# Minibinder variants against plasmid maintenance system killer

Target, the bacterial plasmid maintenance system killer protein: MSIRSFKDADTQRVWDGESPKRIARNLLKVEDRKLTMIDSAKSLDDLRVPPSNHLEALKGKRLGQHSIRINIQWRVCFTWIDGEAWDVQIVDYHDESKRRK

Starting minibinder: SEYERYEAAKKELYQFLFDYVKEKGEVDLSGVDLSEEDPEELAAQVVGNMSEAFIRKFFADLLKLVKAKNDPHYQQVPDKIYIMYLKERAKRQ

The two are predicted to dock like this:
């Protein structure tokens, strides 16, 4: 099991099978699938195989993190260290250009 | 219903998986229980025998098919199949 920590309570709740109020119920299945995929991966290359993940090394204030895409708005961000995923967070990337600047 | 459409899409993509593996002849099926009635359990056995190179090739072709369907009910199935592969790989180490 690769996931070692979550950055926020809402992401932890999704992983635990709960429905946190900040996260739309229609996304919970997709979010659970992406978290399960991260937890099952042994390397970052595992997460690159499905191209829809759009595995990305992040920049700016998230330098040192990676993300995989849930949809055009939401991503799962995490720090990957030696086969482990740390500070796993479901993040609203709505209007990503504004947030990156 | 949306459930029925999703189940139909999943069944179709599992059948694509079985046909693909049979056509290519590159996956060891000698330990696979071909009498398995549950296509999801059968798919797990089959993907668990795939090499890393083969799974990448399979997914390249699977995603072409899914794109051609242009139907949201197909779009989630590749992730489920890949998770199945990752879990089976972990069991076998």
């Amino acid at each position: 099991m690769s996931i070692r920590s979550f950055k926020d309570a809402d992401t932890q709740r999704v992983w635990d099978g709960e429905s946190p109020k900040r996260i739309a119920r229609n996304l919970l299945k997709v979010e659970d699938r992406k978290l399960t995929m991260i937890d099952s991966a042994k390397s970052l290359d595992d997460l690159r195989v499905p191209p829809s993940n759009h595995l990305e090394a992040l920049k700016g204030k998230r330098l040192g993190q990676h993300s995989i895409r849930i949809n055009i708005q939401w991503r799962v961000c995490f720090t990957w260290i030696d086969g482990e995923a740390w500070d796993v967070q479901i993040v609203d990337y709505h209007d990503e250009s504004k947030r990156r600047k | 219903s949306e459930y029925e459409r999703y189940e139909a899409a999943k069944k179709e993509l599992y059948q694509f998986l079985f046909d693909y593996v049979k056509e290519k002849g590159e996956v060891d099926l000698s330990g696979v229980d071909l009498s398995e009635e549950d296509p999801e359990e059968l798919a797990a056995q089959v993907v668990g025998n795939m090499s890393e190179a083969f799974i990448r090739k399979f997914f390249a072709d699977l995603l072409k098919l899914v794109k051609a369907k242009n139907d949201p009910h197909y779009q989630q199935v590749p992730d489920k199949i890949y998770i199945m592969y990752l879990k089976e790989r972990a069991k076998r180490q």

All structures and changes in binding described here were predicted by computation, and none was measured.

## Helix 4 and the target helix around Met37

The first mutant, I83F in the binder's fourth helix, scored far below the starting design. Binder Ile83 had rested against target Arg33, Thr36 and Met37, whereas the phenylalanine version could not be placed reliably on the target. The rigid aromatic ring may have been too bulky for that space. The starting design remained the current lead.

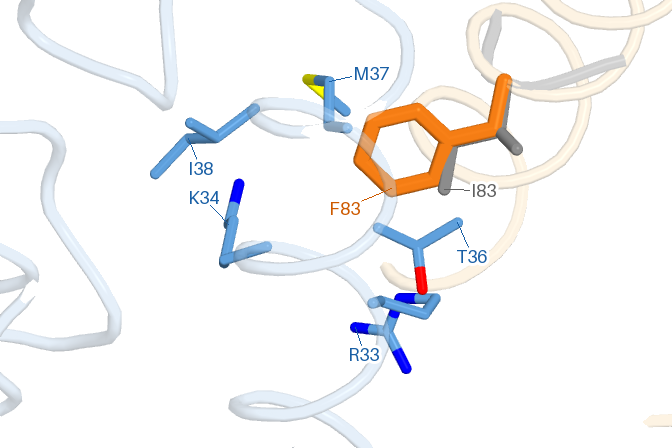
I83F overlaid on the earlier design's pose, with the old side chain in gray, the new one in orange and target residues, including Arg33, Thr36 and Met37, in blue. Dashes in these pictures mark polar contacts in a single prediction; some don't hold up in repeat predictions, and the text doesn't count them.

D79S, one turn earlier in the same helix, was predicted to be very harmful. Binder Asp79 had formed a salt bridge with target Lys34 and touched Met37. With serine there was no dependable model of the complex, possibly because a short, neutral side chain could not replace the charge pairing.

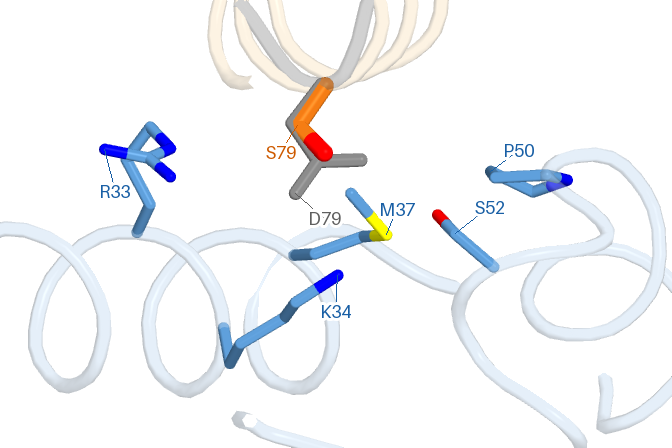
D79S overlaid on the earlier design's pose, near target Arg33, Lys34 and Met37.

## Helix 3 and the target loop at Val49

With E52F, in the binder's third helix, predicted affinity was higher than for the current lead. Glu52 had made no consistent contact, but the phenylalanine lay against target Asp45, Asp46 and Val49. Elsewhere, binder Phe59 gained contact with target Pro50, and binder Asp79 with target Arg33. The edit probably helped by covering more surface while removing a negative charge near the target's aspartates. This mutant became the current lead.

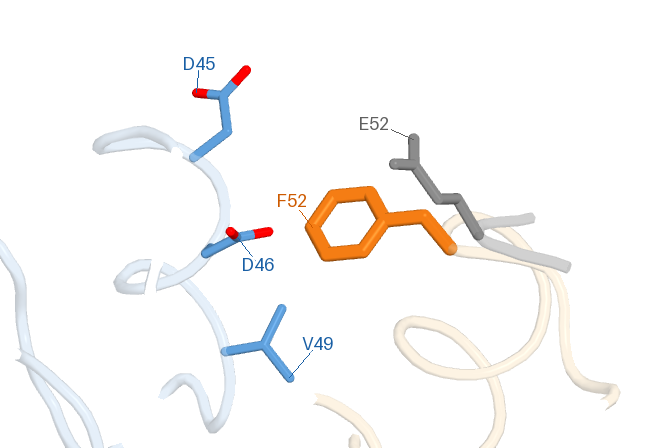
E52F beside target Asp45, Asp46 and Val49.

F59M, further along helix 3, scored far above the current lead. Methionine touched target Val49 and Pro50 just as phenylalanine had, and binder Phe52 lost its contact with target Asp45, so the contacts alone did not explain the gain. A flexible nonpolar chain may have followed the contour of the loop better than a flat ring. The edit was carried forward with E52F.

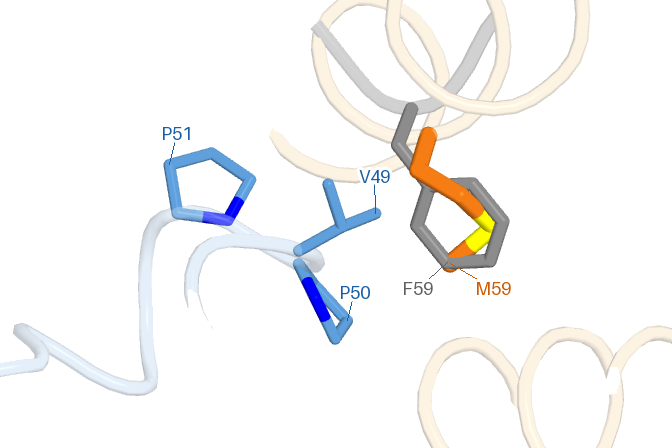
F59M with target Val49, Pro50 and Pro51.

## Helix 4 along the target from Arg33 to Asp46

The helix 4 edit I83H was predicted to be strongly harmful. Isoleucine had fitted against target Arg33, Thr36 and Met37, but histidine left the binder's placement uncertain. A polar ring was presumably a poor substitute for a branched hydrocarbon on this patch.

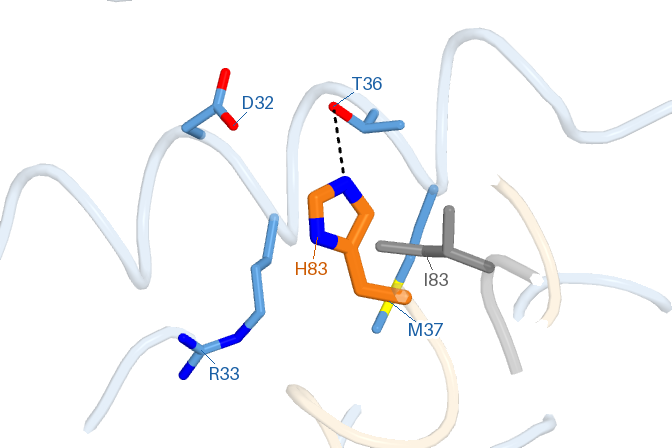
I83H among target Asp32, Arg33, Thr36 and Met37.

For D79F, predicted affinity was much lower. In the current lead, binder Asp79 made salt bridges to target Arg33 and Lys34 while touching Met37. The mutant gave no trustworthy bound arrangement. Like serine, phenylalanine removed the negative charge, which suggested that hydrophobic bulk could not stand in for it.

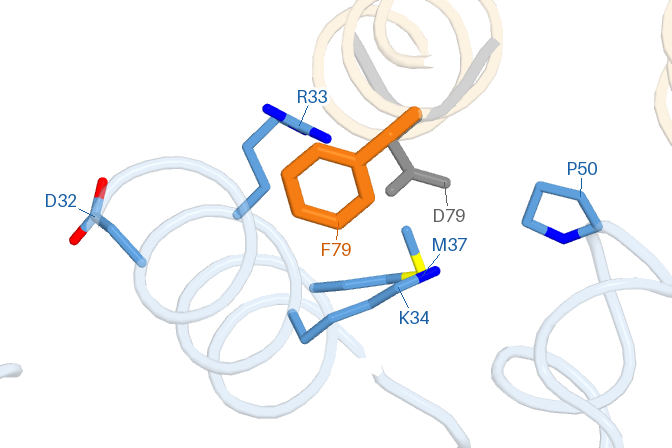
D79F superimposed on the earlier design's pose, with target Arg33, Lys34 and Met37.

L86M, toward the end of helix 4, scored far below the current lead. Leucine had contacted target Ser40 and Asp46, and methionine kept Ser40 but exchanged Asp46 for Met37. Binder Tyr82 lost its own contact with target Met37, so the longer side chain may have disturbed its neighbor's packing.

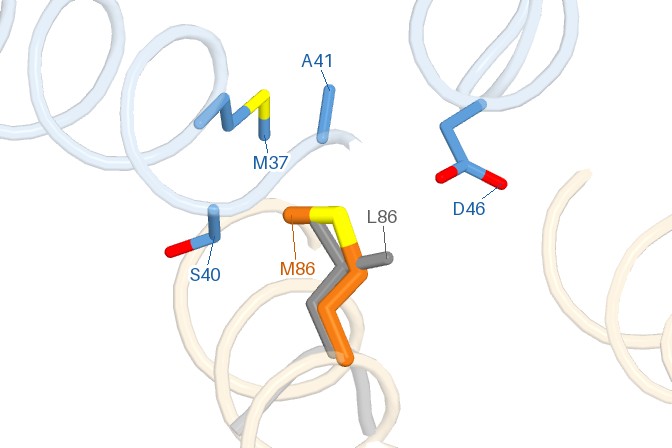
L86M next to target Met37, Ser40 and Asp46.

I83P was predicted to do great harm. No reliable complex emerged to show what became of isoleucine's contacts with target Arg33, Thr36 and Met37. Proline lacks the backbone amide hydrogen that helices use for hydrogen bonding, so it may have distorted helix 4 as well as offering less surface.

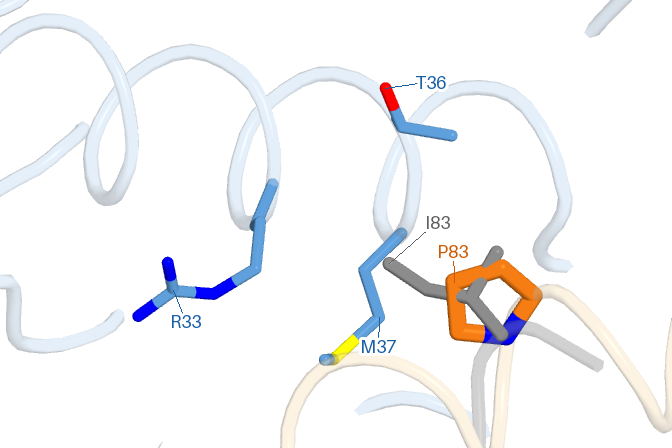
I83P laid onto the earlier design's pose, facing target Arg33, Thr36 and Met37.

Predicted affinity for I83T was far lower than for the current lead. Threonine still touched target Arg33 and Thr36 but no longer reached Met37. The changes spread: binder Leu63 lost target Pro51, binder Leu86 lost target Ser40, and binder Asp79 lost its salt bridge to target Arg33. Binder Lys87 gained contact with target Thr36, while binder Arg89 came close to the similarly charged target Lys42. Threonine branches like isoleucine but is smaller and polar, and it apparently let the binder settle differently.

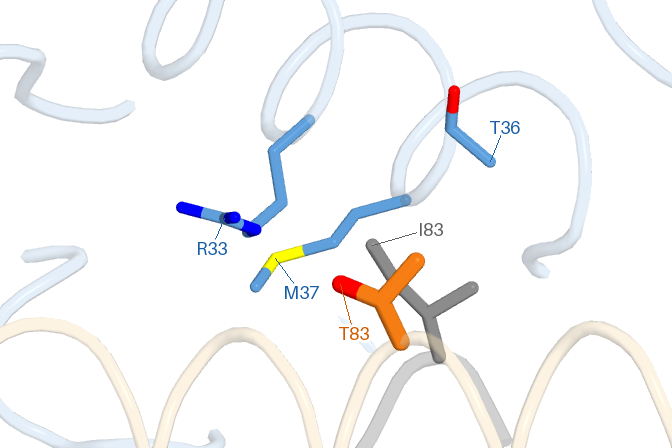
I83T with target Arg33, Thr36 and Met37.

## Helix 3 along the target from Val49 to Ser52

R56A, in helix 3, was predicted to be helpful. Arginine had leaned on target Val49, which alanine only grazed, so no new contact accounted for the improvement. Alanine favors helices and has no long side chain to immobilize on binding, and either property may have contributed. The edit joined E52F and F59M in the current lead.

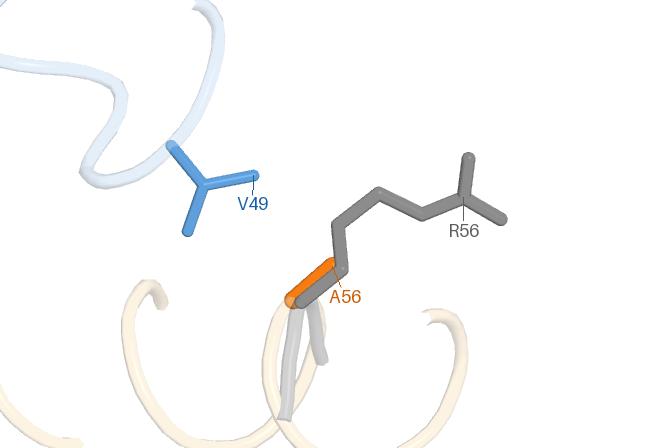
R56A opposite target Val49.

L63E, in the same helix, scored above the current lead. Leucine had made nonpolar contact with target Pro50 and Pro51. Glutamate kept Pro50, gave up Pro51 and reached Ser52, hydrogen bonding to both its backbone and its side chain. These polar interactions likely outweighed the lost packing, and the edit was kept.

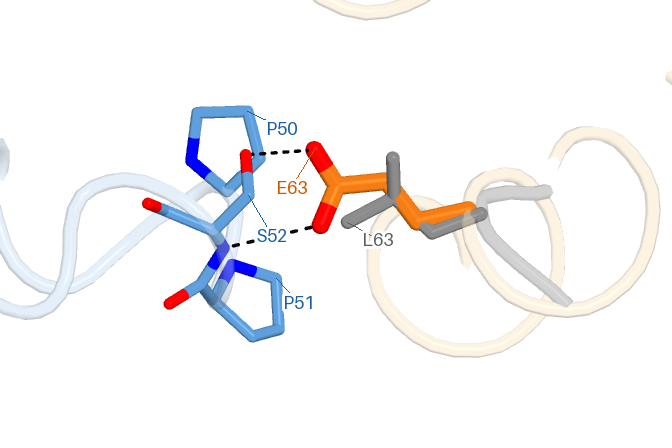
L63E alongside target Pro50, Pro51 and Ser52.

## The binding face of helix 4, from Gln76 to Leu86

With I83M, predicted affinity was lower. Methionine retained contact with target Thr36 but not with Arg33 or Met37, and binder Gln76 and Lys80 both lost contact with target Arg33. Nonpolar character alone seemed insufficient here, pointing to a role for isoleucine's shape.

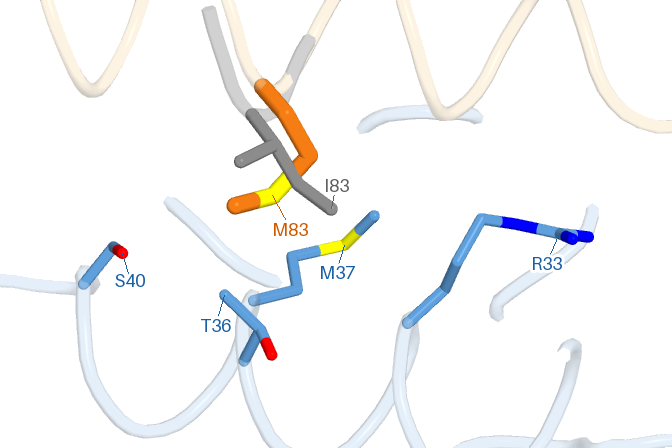
I83M near target Arg33, Thr36, Met37 and Ser40.

D79G was predicted to be harmful. The aspartate's salt bridges to target Arg33 and Lys34 disappeared, and glycine only brushed Arg33 and Met37. Binder Gln76 gained a hydrogen bond to target Arg33, while binder Lys80 lost contact with that residue. Loss of the charge was again the likely cause. The penalty was milder than with serine or phenylalanine, although those edits had been made on earlier designs.

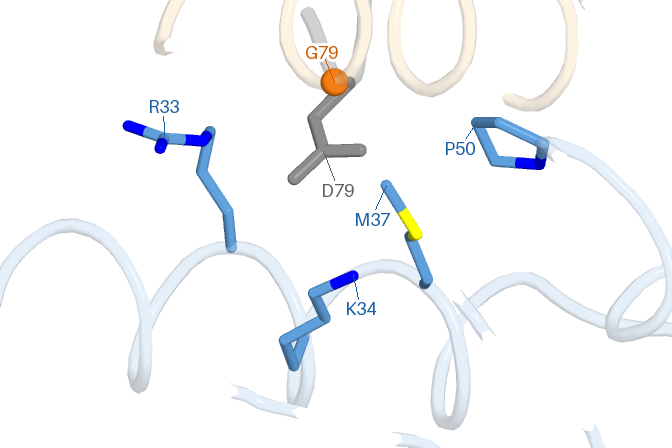
D79G with target Arg33, Lys34 and Met37.

Y82E scored far below the current lead. Binder Tyr82 had spanned target Met37, Asp46, Val49 and Pro50 and hydrogen bonded to the backbone of Asp46. The glutamate mutant had no well-defined position on the target, plausibly because it removed the ring and brought a negative charge toward Asp46.

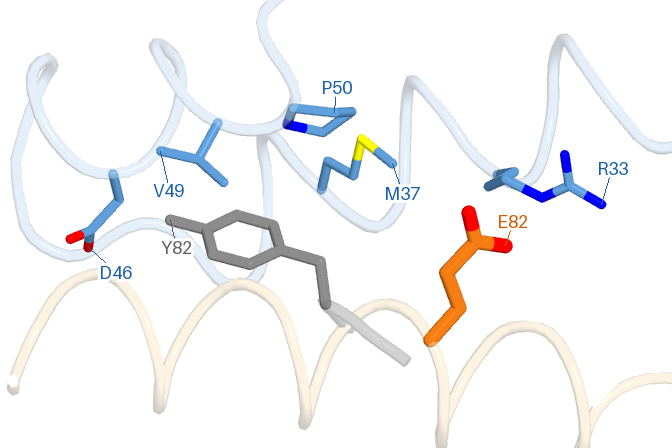
Y82E surrounded by target Met37, Asp46, Val49 and Pro50.

Y82R also gave a much lower predicted affinity. Arginine could in principle have paired with target Asp46, yet no convincing complex was modelled. With both charges faring badly, the site appeared to depend on tyrosine's aromatic packing, its hydrogen bond to the target backbone, or both.

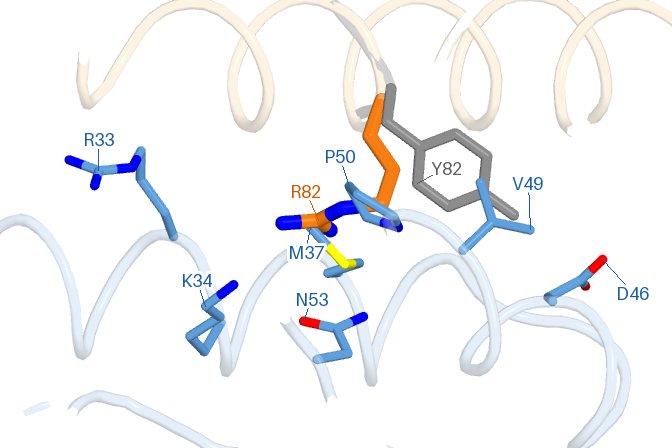
Y82R overlaid on the earlier design's pose, among target Met37, Asp46, Val49 and Pro50.

Q76Y was predicted to be harmless, scoring about level with the current lead. Glutamine had lain against target Arg33, which tyrosine scarcely reached, and binder Lys80 lost its contact with the same arginine. Those contacts seemed to contribute little. The edit was not carried forward.

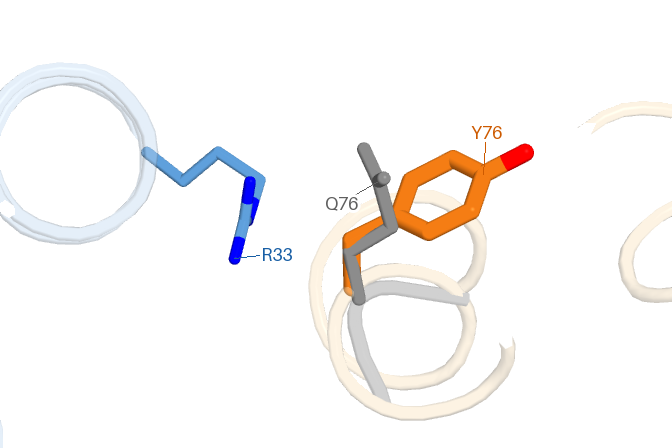
Q76Y beside target Arg33.

L86V scored below the current lead. The shorter valine still met target Ser40 but lost leucine's contact with Asp46. Methionine had lost that contact too, suggesting that leucine had the length and branching to span these target residues.

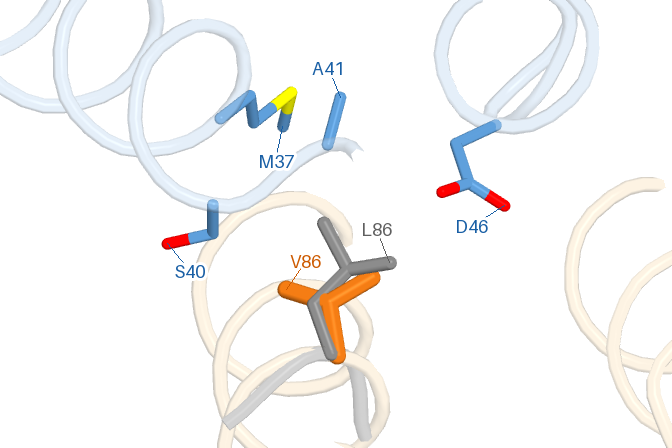
L86V facing target Met37, Ser40 and Asp46.

I83R was predicted to be severely harmful. Arginine formed a new salt bridge with target Asp32 and stayed against Arg33 and Thr36, but it lost Met37. Binder Asp79 and Lys80 no longer packed against target Arg33, nor binder Tyr82 against target Asp46. The added charge pair apparently could not repay the lost packing.

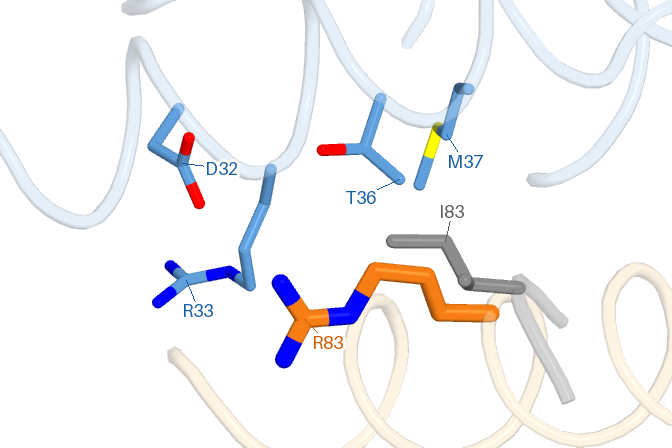
I83R with target Asp32, Arg33, Thr36 and Met37.

## The whole interface

The best design combined E52F, F59M, R56A and L63E, all in helix 3. It scored far above the starting design, and its interface was predicted with confidence.

Final sequence: SEYERYEAAKKELYQFLFDYVKEKGEVDLSGVDLSEEDPEELAAQVVGNMSFAFIAKFMADLEKLVKAKNDPHYQQVPDKIYIMYLKERAKRQ

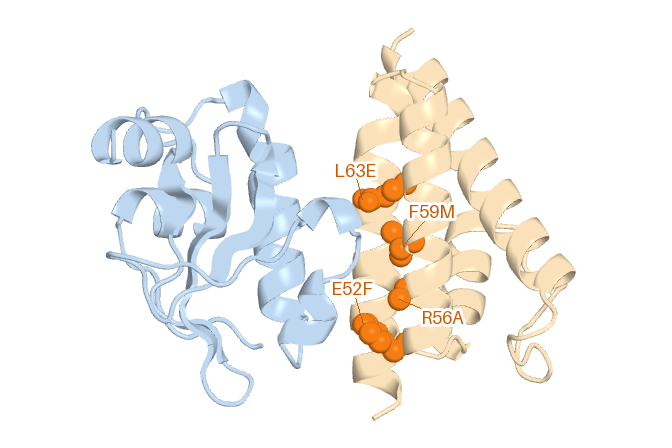
The final complex, with the target in pale blue, the binder in pale orange and the side chains that differ from the start as orange spheres.

On binder helix 4, the predictions favored keeping the residues that carried the interface. These were a negatively charged Asp79 for target Arg33 and Lys34, an aromatic, hydrogen-bonding Tyr82 between target Met37 and the Val49 loop, a compact, nonpolar Ile83 against target Arg33, Thr36 and Met37, and Leu86 across target Ser40 and Asp46. Binder position 76 tolerated tyrosine, and the salt bridge from binder Arg89 to target Asp46 went untested.

On binder helix 3, they favored phenylalanine at 52 and a flexible methionine at 59 around target Val49, a small alanine at 56, and glutamate at 63 to hydrogen bond with target Ser52. They argued against removing the charge at binder position 79, placing a charge at 82, swapping Leu86 for a longer or shorter chain, and replacing Ile83 with a ring, a polar residue or a long, flexible side chain.